The starting design is an antibody Fv that sits against the strands and loops of a Cyclophilin TM1367-like domain-containing protein from Chloroflexota, with its heavy chain making most of the contact.

Target sequence: MNQHKIKIKIGKIEIQGNMNGCETSIKLLDLLPIIAKVNTWGHEIYFPVGLGKEVEPNSSDIVESGSLAYWPPGDAFCIFYGKTPASTSTEIRAASPVTLLGNVLGDETVFKDVSSGEEITLERSS

Starting design: VH: QVQLVQSGSEVKKPGASVTVSCKASGYNFTDFYMHWVRQAPGQGLEWIGWISPSNGDTNYGQKFEDRVSMTRETSISTAYMELRSLRSDDTAVYYCLTLIARYNYFFDYWGQGTLVTVSS VL: DIQMTQSPSTLSASVGDRVTITCRASQTVDDLLAWYQQKPGKAPNILIYKATNLENGVPARFSGGGSGTEFTLTISGLQPDDFATYYCQQSFDAPWTFGQGTKVEIK

A model of the two together, with the target as the first chain:
Amino acid sequence: MNQHKIKIKIGKIEIQGNMNGCETSIKLLDLLPIIAKVNTWGHEIYFPVGLGKEVEPNSSDIVESGSLAYWPPGDAFCIFYGKTPASTSTEIRAASPVTLLGNVLGDETVFKDVSSGEEITLERSS
Amino acid sequence: QVQLVQSGSEVKKPGASVTVSCKASGYNFTDFYMHWVRQAPGQGLEWIGWISPSNGDTNYGQKFEDRVSMTRETSISTAYMELRSLRSDDTAVYYCLTLIARYNYFFDYWGQGTLVTVSS
Amino acid sequence: DIQMTQSPSTLSASVGDRVTITCRASQTVDDLLAWYQQKPGKAPNILIYKATNLENGVPARFSGGGSGTEFTLTISGLQPDDFATYYCQQSFDAPWTFGQGTKVEIK
């Protein structure tokens, strides 16, 4: 049961996401709103969030298109919308293990036109 | 400072196996995939595959799938690549390399290379 | 497999010259293209990642261009340290493949 919704705003894009109830996602929700400059890596955007490099027991290398995740080496929130340079022919992969935080609600391919350096806002949905 | 230090050169007979090691330092070994490439004398570079040190997952090039095994020992931050059923055309310098992700996701660090000579 | 074709295979140039190396992919690799420099007896070093981005510590005379299937590496004002072999590499799809290399020689 997904009970925590966020709003993701970048340029003309405004789309919602569901956050799961894991410890990392709850801590991230307590930091919202976050405004940052994004970086891209294949079909992933990411930005630092200030959680302090937390490690979760449920980390995964494999994600899905639309996944929201926390990447400890960059202290970063990640949005996946397709293949990355680490991906195989059948799997979308993060650069290294990430904590799955939730998923985008709607068409995640809207992020395909986002460039590095654009400003993103992450906030709770009312 | 990131360093990848490989094992020394090897001379092998056809049909034998070789294992090349790659010891990592200067970063958290389980944070990034380890890749292996080779370069035959006077030739270009050929990707062999990668291993995820955190869980041992691998992805091998189709050319190598039946003959290569990649493993790691996380307690000593060391990756291993074994190549079996060696042939003379496996003579090459073998490199380990990693992508150290920072906000750019694209830093390459290469080991010094290990020459494997397969002679009849 | 995605084939990467470099041209020229060998290039003779003088210190101070502007040189351009071309890399062509057999299918689109988006911007997931890197350029490496290799000197004899040494491992390759990355110069350019994501088609156009300079790696930290790489001199500004190096630049990358292109997208999709056609890419360039340009050296503006060639220096003695730049005589080496250069490789492009795609990371769009496994197996990750390299161009055959371009050797830049002193004229």

All structures here are computer models of the complex, and all outcomes are predictions drawn from them rather than measurements. Binder residues carry H: or L: for the heavy or light chain, target residues have no prefix, and numbering is sequential along each chain.

H:Tyr33 and H:Ser52 hydrogen-bond to Asp61, while H:Tyr33, H:Trp50 and H:Asp57 gather around Arg93. CDR-H3 reaches Trp71 and Pro48. In the light chain, L:Leu32 and L:Trp96 rest on Pro85, and L:Lys50 hydrogen-bonds to Thr40. Each variant is built on and compared with the incumbent, the best design so far.

The first variant is H:Asn104Ser, at a CDR-H3 position with no steady target contact. Predicted affinity falls, and the starting design stays. The variant cannot be placed reliably on the target, and the contacts do not explain why.

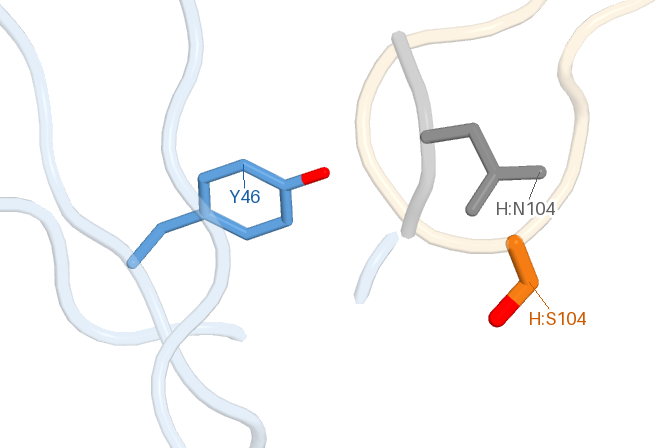
H:Asn104Ser is overlaid on the earlier pose near Tyr46, with the old side chain gray, the new one orange and the target blue. Throughout, dashed lines are the polar contacts of just the one model drawn; the description keeps to bonds found in a majority of the models.

H:Tyr103Phe removes the hydroxyl from a CDR-H3 ring that lies against Pro48. It comes out ahead in the prediction and becomes the incumbent. The phenylalanine meets Asn39, Tyr46 and Phe47 as well as Pro48, suggesting that in this version of the loop the plain ring settles more fully against the strands.

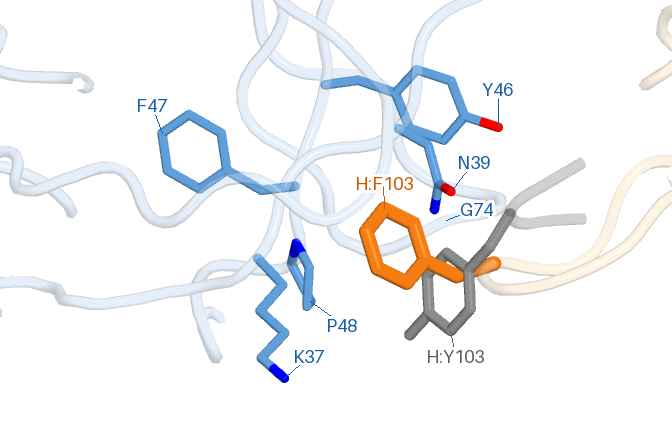
H:Tyr103Phe is shown with Lys37, Asn39, Tyr46, Phe47 and Pro48.

L:Leu32Val shortens a CDR-L1 side chain that now touches Gly42 and Pro85. This variant is expected to be a much weaker binder and is dropped. No dependable pose emerges; valine may lack the reach to span the two target loops.

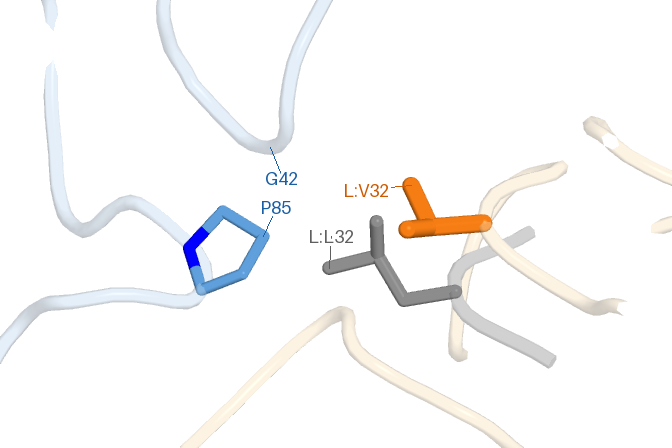
L:Leu32Val appears beside Gly42 and Pro85.

H:Trp50Tyr + H:Phe103Tyr + L:Leu32Thr changes the CDR-H2 ring against Arg93, the ring on the patch around Tyr46, and the leucine on Gly42 and Pro85. Predicted affinity falls sharply, and the incumbent holds. The modeled placement is uncertain. A short, branched residue at L:32 is a plausible cause given the valine result, but the substitutions cannot be separated.

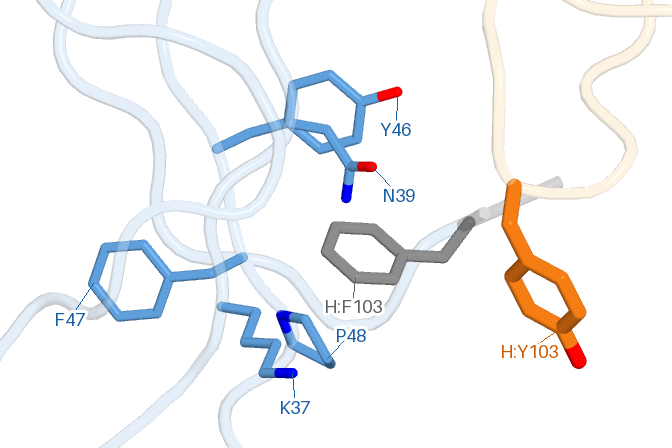
H:Phe103Tyr is drawn with Lys37, Asn39, Tyr46, Phe47 and Pro48.

H:Phe106Leu replaces a CDR-H3 ring that leans on Trp41. It comes out far behind in the prediction and is set aside. There is no trustworthy pose to inspect, but the broad aromatic face may be needed to meet Trp41 or to support its own loop.

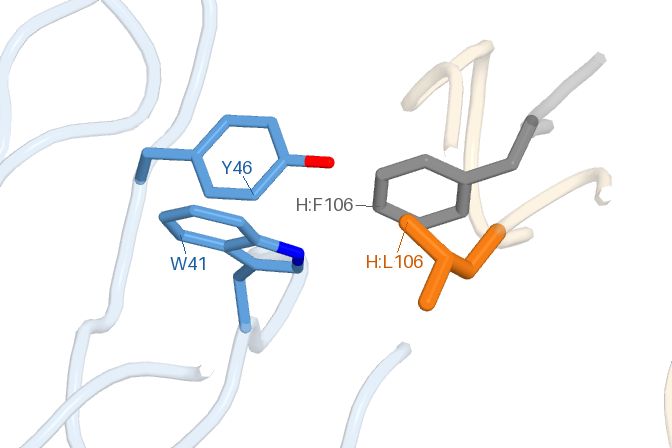
H:Phe106Leu is shown near Trp41 and Tyr46.

H:Asp57Val removes a CDR-H2 carboxylate that forms a salt bridge with Arg93 but also lies near the like charge of Asp61. Predicted affinity falls steeply, so the aspartate stays. The model finds no convincing arrangement, and the salt bridge is probably worth more than any relief from repulsion.

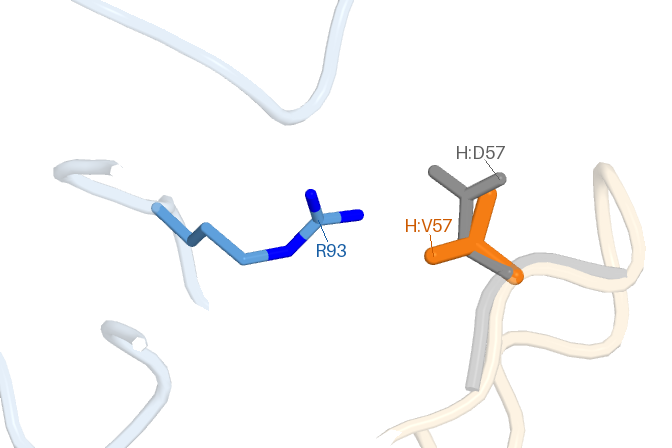
H:Asp57Val appears next to Arg93.

H:Trp50Tyr + H:Asn55Lys + L:Ser91Ile alters the ring on Arg93, a CDR-H2 residue that grazes Asp61, and a CDR-L3 residue that brushes Pro85. The combination is expected to be a much weaker binder, and none of it is kept. Its pose is unresolved. Both variants containing H:Trp50Tyr fare badly, which hints that the larger ring matters, though neither isolates it.

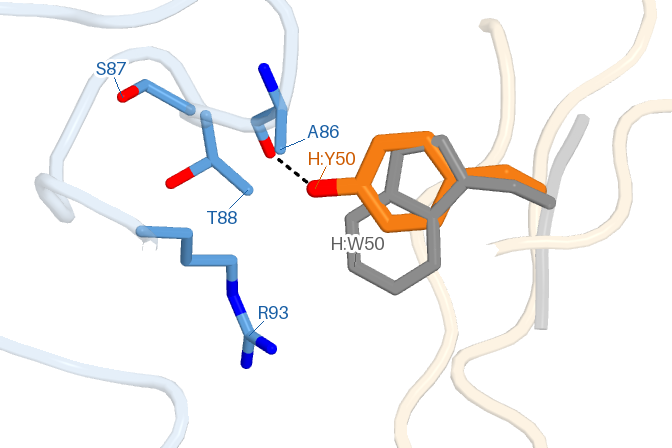
H:Trp50Tyr is shown with Ala86, Ser87, Thr88 and Arg93.

H:Ala101Leu enlarges a CDR-H3 side chain that only just reaches Trp71. Predicted affinity rises sharply, making this the incumbent. The leucine lies against both Trp41 and Trp71, probably filling hydrophobic space that a methyl group leaves open. Hydrogen bonds also appear from the H:Arg102 backbone to Tyr46, and from the H:Phe103 backbone and L:Lys50 to Asn39, as though the whole region seats more closely.

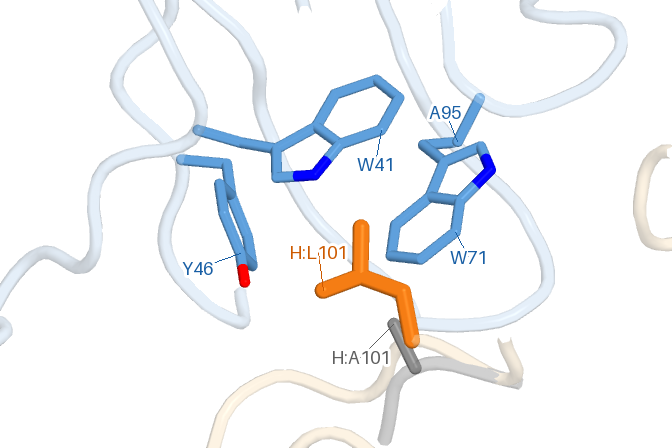
H:Ala101Leu is drawn among Trp41, Tyr46, Trp71 and Ala95.

H:Asn104Pro puts a rigid residue where asparagine still has no lasting contact. Predicted affinity is essentially unchanged, and the incumbent remains. Proline also stays clear of the target, and the backbone hydrogen bonds from H:Arg102 and H:Phe103 disappear. Those bonds may contribute little, or a stiffer loop may offset their loss.

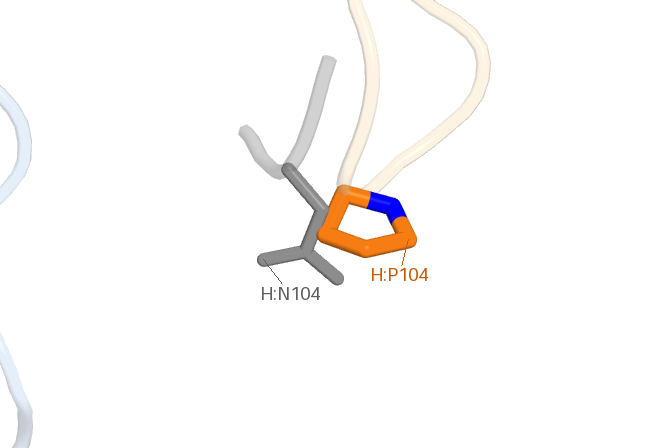
H:Asn104Pro is shown with no target residue near enough to draw.

H:Phe103Tyr + H:Asn104Pro + L:Phe92Tyr combines that proline with added hydroxyls. Beforehand, H:Phe103 covers Lys37 through Asn39 and Tyr46 through Pro48, H:Asn104 has no steady partner, and L:Phe92 in CDR-L3 skims His43. The variant comes out ahead in the prediction, and all three substitutions carry forward. H:Tyr103 keeps most of the packing and hydrogen-bonds to the Lys37 backbone. The backbone bond to Asn39 passes from H:103 to H:Pro104, the one from H:Arg102 is lost, and L:Tyr92 lightly touches His43 and Lys83. Proline may shape the loop so that tyrosine now fits well, but no single substitution can take the credit.

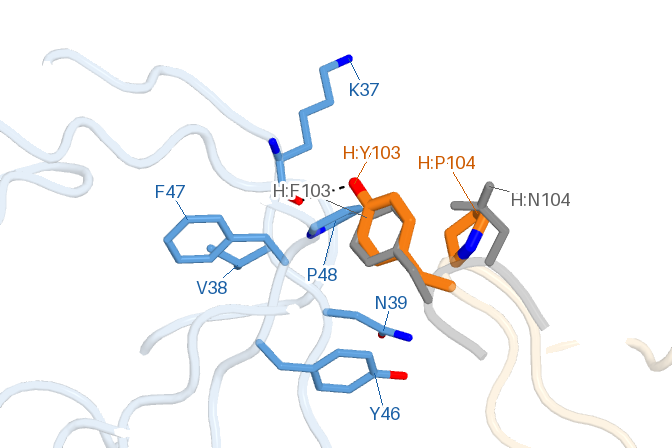
H:Phe103Tyr + H:Asn104Pro appears with Lys37, Val38, Asn39, Tyr46, Phe47 and Pro48.

H:Ser52Thr adds a methyl group to the CDR-H2 serine that hydrogen-bonds to Asp61. The result is expected to be a far weaker binder, so serine is retained. Threonine loses the bond and only grazes Asp61 and Arg93, while H:Tyr33 shifts its packing from Asp61 to Arg93. The methyl likely crowds this polar cluster and turns the hydroxyl away.

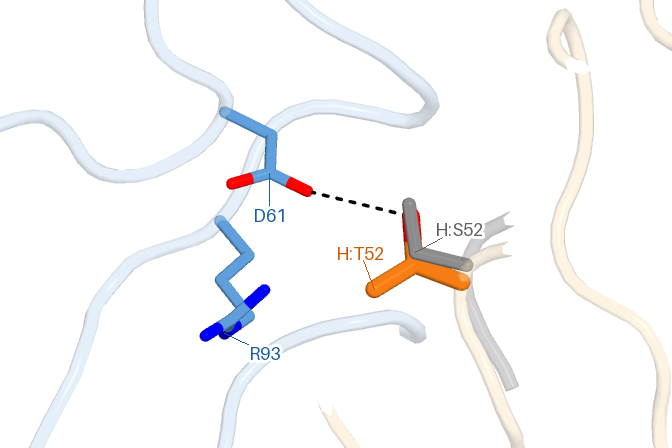
H:Ser52Thr is shown beside Asp61 and Arg93.

H:Tyr103His changes the ring that bonds to the Lys37 backbone and covers the neighboring strand surface. Predicted affinity falls a long way, and tyrosine stays. Histidine rests only on Asn39, which loses its hydrogen bonds to H:Pro104 and L:Lys50. This smaller, more polar ring seems unable to cover the patch as phenylalanine or tyrosine can.

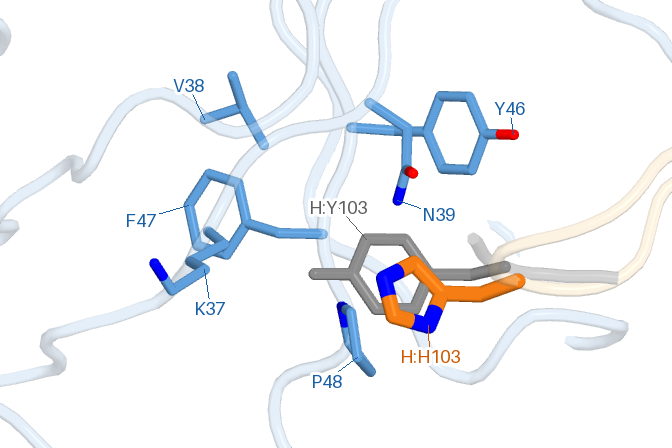
H:Tyr103His is drawn with Lys37, Val38, Asn39, Tyr46, Phe47 and Pro48.

H:Leu101Ala restores the original residue where leucine contacts Trp41 and Trp71. It comes out far behind in the prediction and is discarded. Alanine keeps only Trp71, and H:Tyr103 loses Phe47, supporting the idea that leucine both fills space and helps seat the loop.

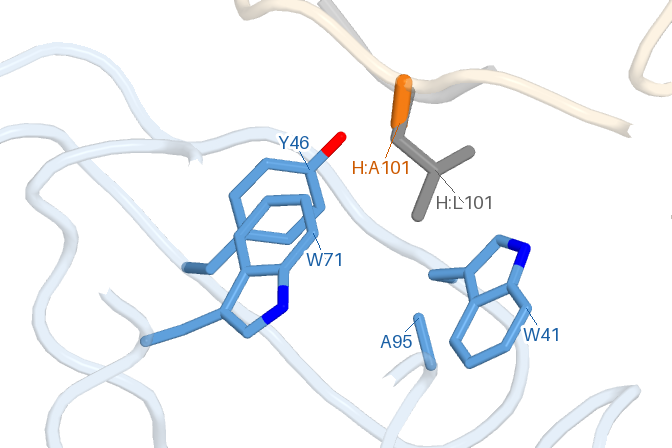
H:Leu101Ala appears among Trp41, Tyr46, Trp71 and Ala95.

H:Pro104Ala + L:Asp31Arg + L:Lys50Leu replaces the proline whose backbone bonds to Asn39, a CDR-L1 aspartate at the edge of Thr40, and the CDR-L2 lysine that hydrogen-bonds to Asn39, Thr40 and Ser116. Predicted affinity falls heavily, leaving the incumbent in place. The complex cannot be modeled with confidence. Leucine cannot make the lysine's side-chain bonds, which is a likely cost, although the other substitutions may contribute.

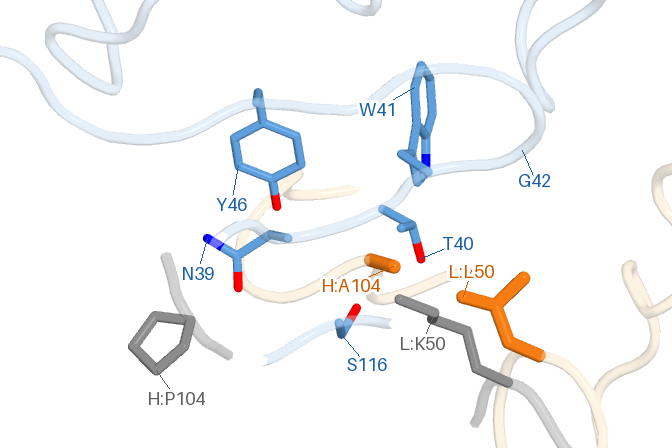
L:Lys50Leu + H:Pro104Ala is shown with Asn39, Thr40, Trp41, Gly42, Tyr46 and Ser116.

L:Leu32Ile moves the branch point of the side chain lying on Gly42 and Pro85. It is expected to be a weaker binder and is not adopted. Isoleucine holds Gly42 but loses Pro85. Together with valine, this suggests that branching next to the backbone fits poorly here, even at equal size.

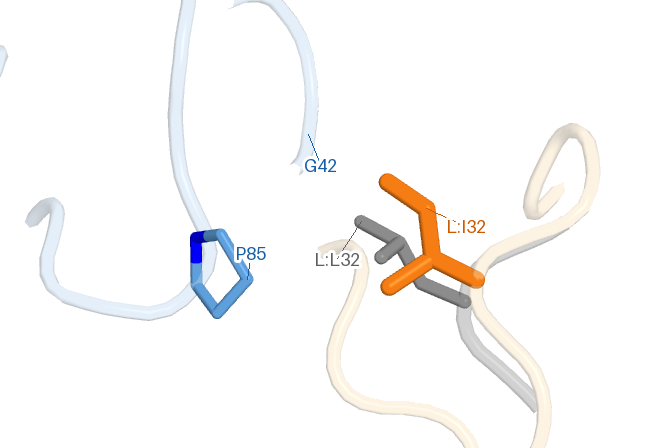
L:Leu32Ile is drawn beside Gly42 and Pro85.

The best design overall is the starting Fv with H:Ala101Leu + H:Asn104Pro + L:Phe92Tyr, H:103 having returned to tyrosine. It comes out far ahead of the start in the prediction, with a confidently modeled interface.

Final design: VH: QVQLVQSGSEVKKPGASVTVSCKASGYNFTDFYMHWVRQAPGQGLEWIGWISPSNGDTNYGQKFEDRVSMTRETSISTAYMELRSLRSDDTAVYYCLTLILRYPYFFDYWGQGTLVTVSS VL: DIQMTQSPSTLSASVGDRVTITCRASQTVDDLLAWYQQKPGKAPNILIYKATNLENGVPARFSGGGSGTEFTLTISGLQPDDFATYYCQQSYDAPWTFGQGTKVEIK

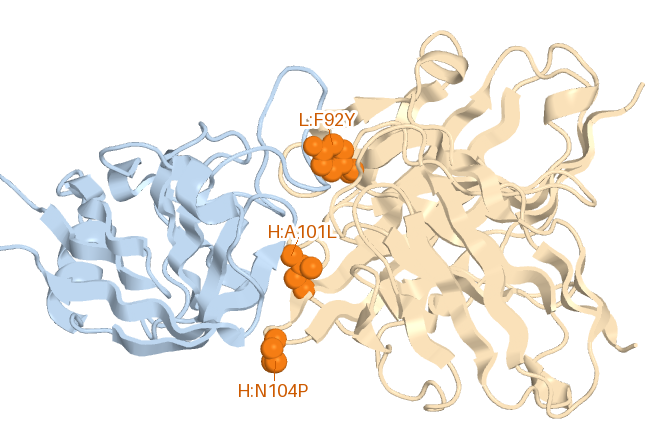
The final complex shows the target in pale blue and the binder in pale orange, with side chains that differ from the start as orange spheres.

Against this target, the predictions favor a CDR-H3 that covers the hydrophobic strand surface. The clearest gain comes from leucine at H:101, against Trp41 and Trp71. They also favor phenylalanine at H:106 and a six-membered aromatic ring at H:103, either phenylalanine in the original loop or tyrosine in the company of H:Pro104 and L:Tyr92.

Around that core, the predictions favor keeping a small hydroxyl at H:52 for Asp61, a negative charge at H:57 for Arg93, and leucine at L:32 across Gly42 and Pro85. H:Trp50 and L:Lys50 also look worth keeping, though that evidence comes only from combined substitutions. The changes to avoid, as modeled, are shrinking the hydrophobic CDR-H3 side chains, removing the salt bridge, and introducing a branch next to the backbone at H:52 or L:32, however conservative the substitution looks.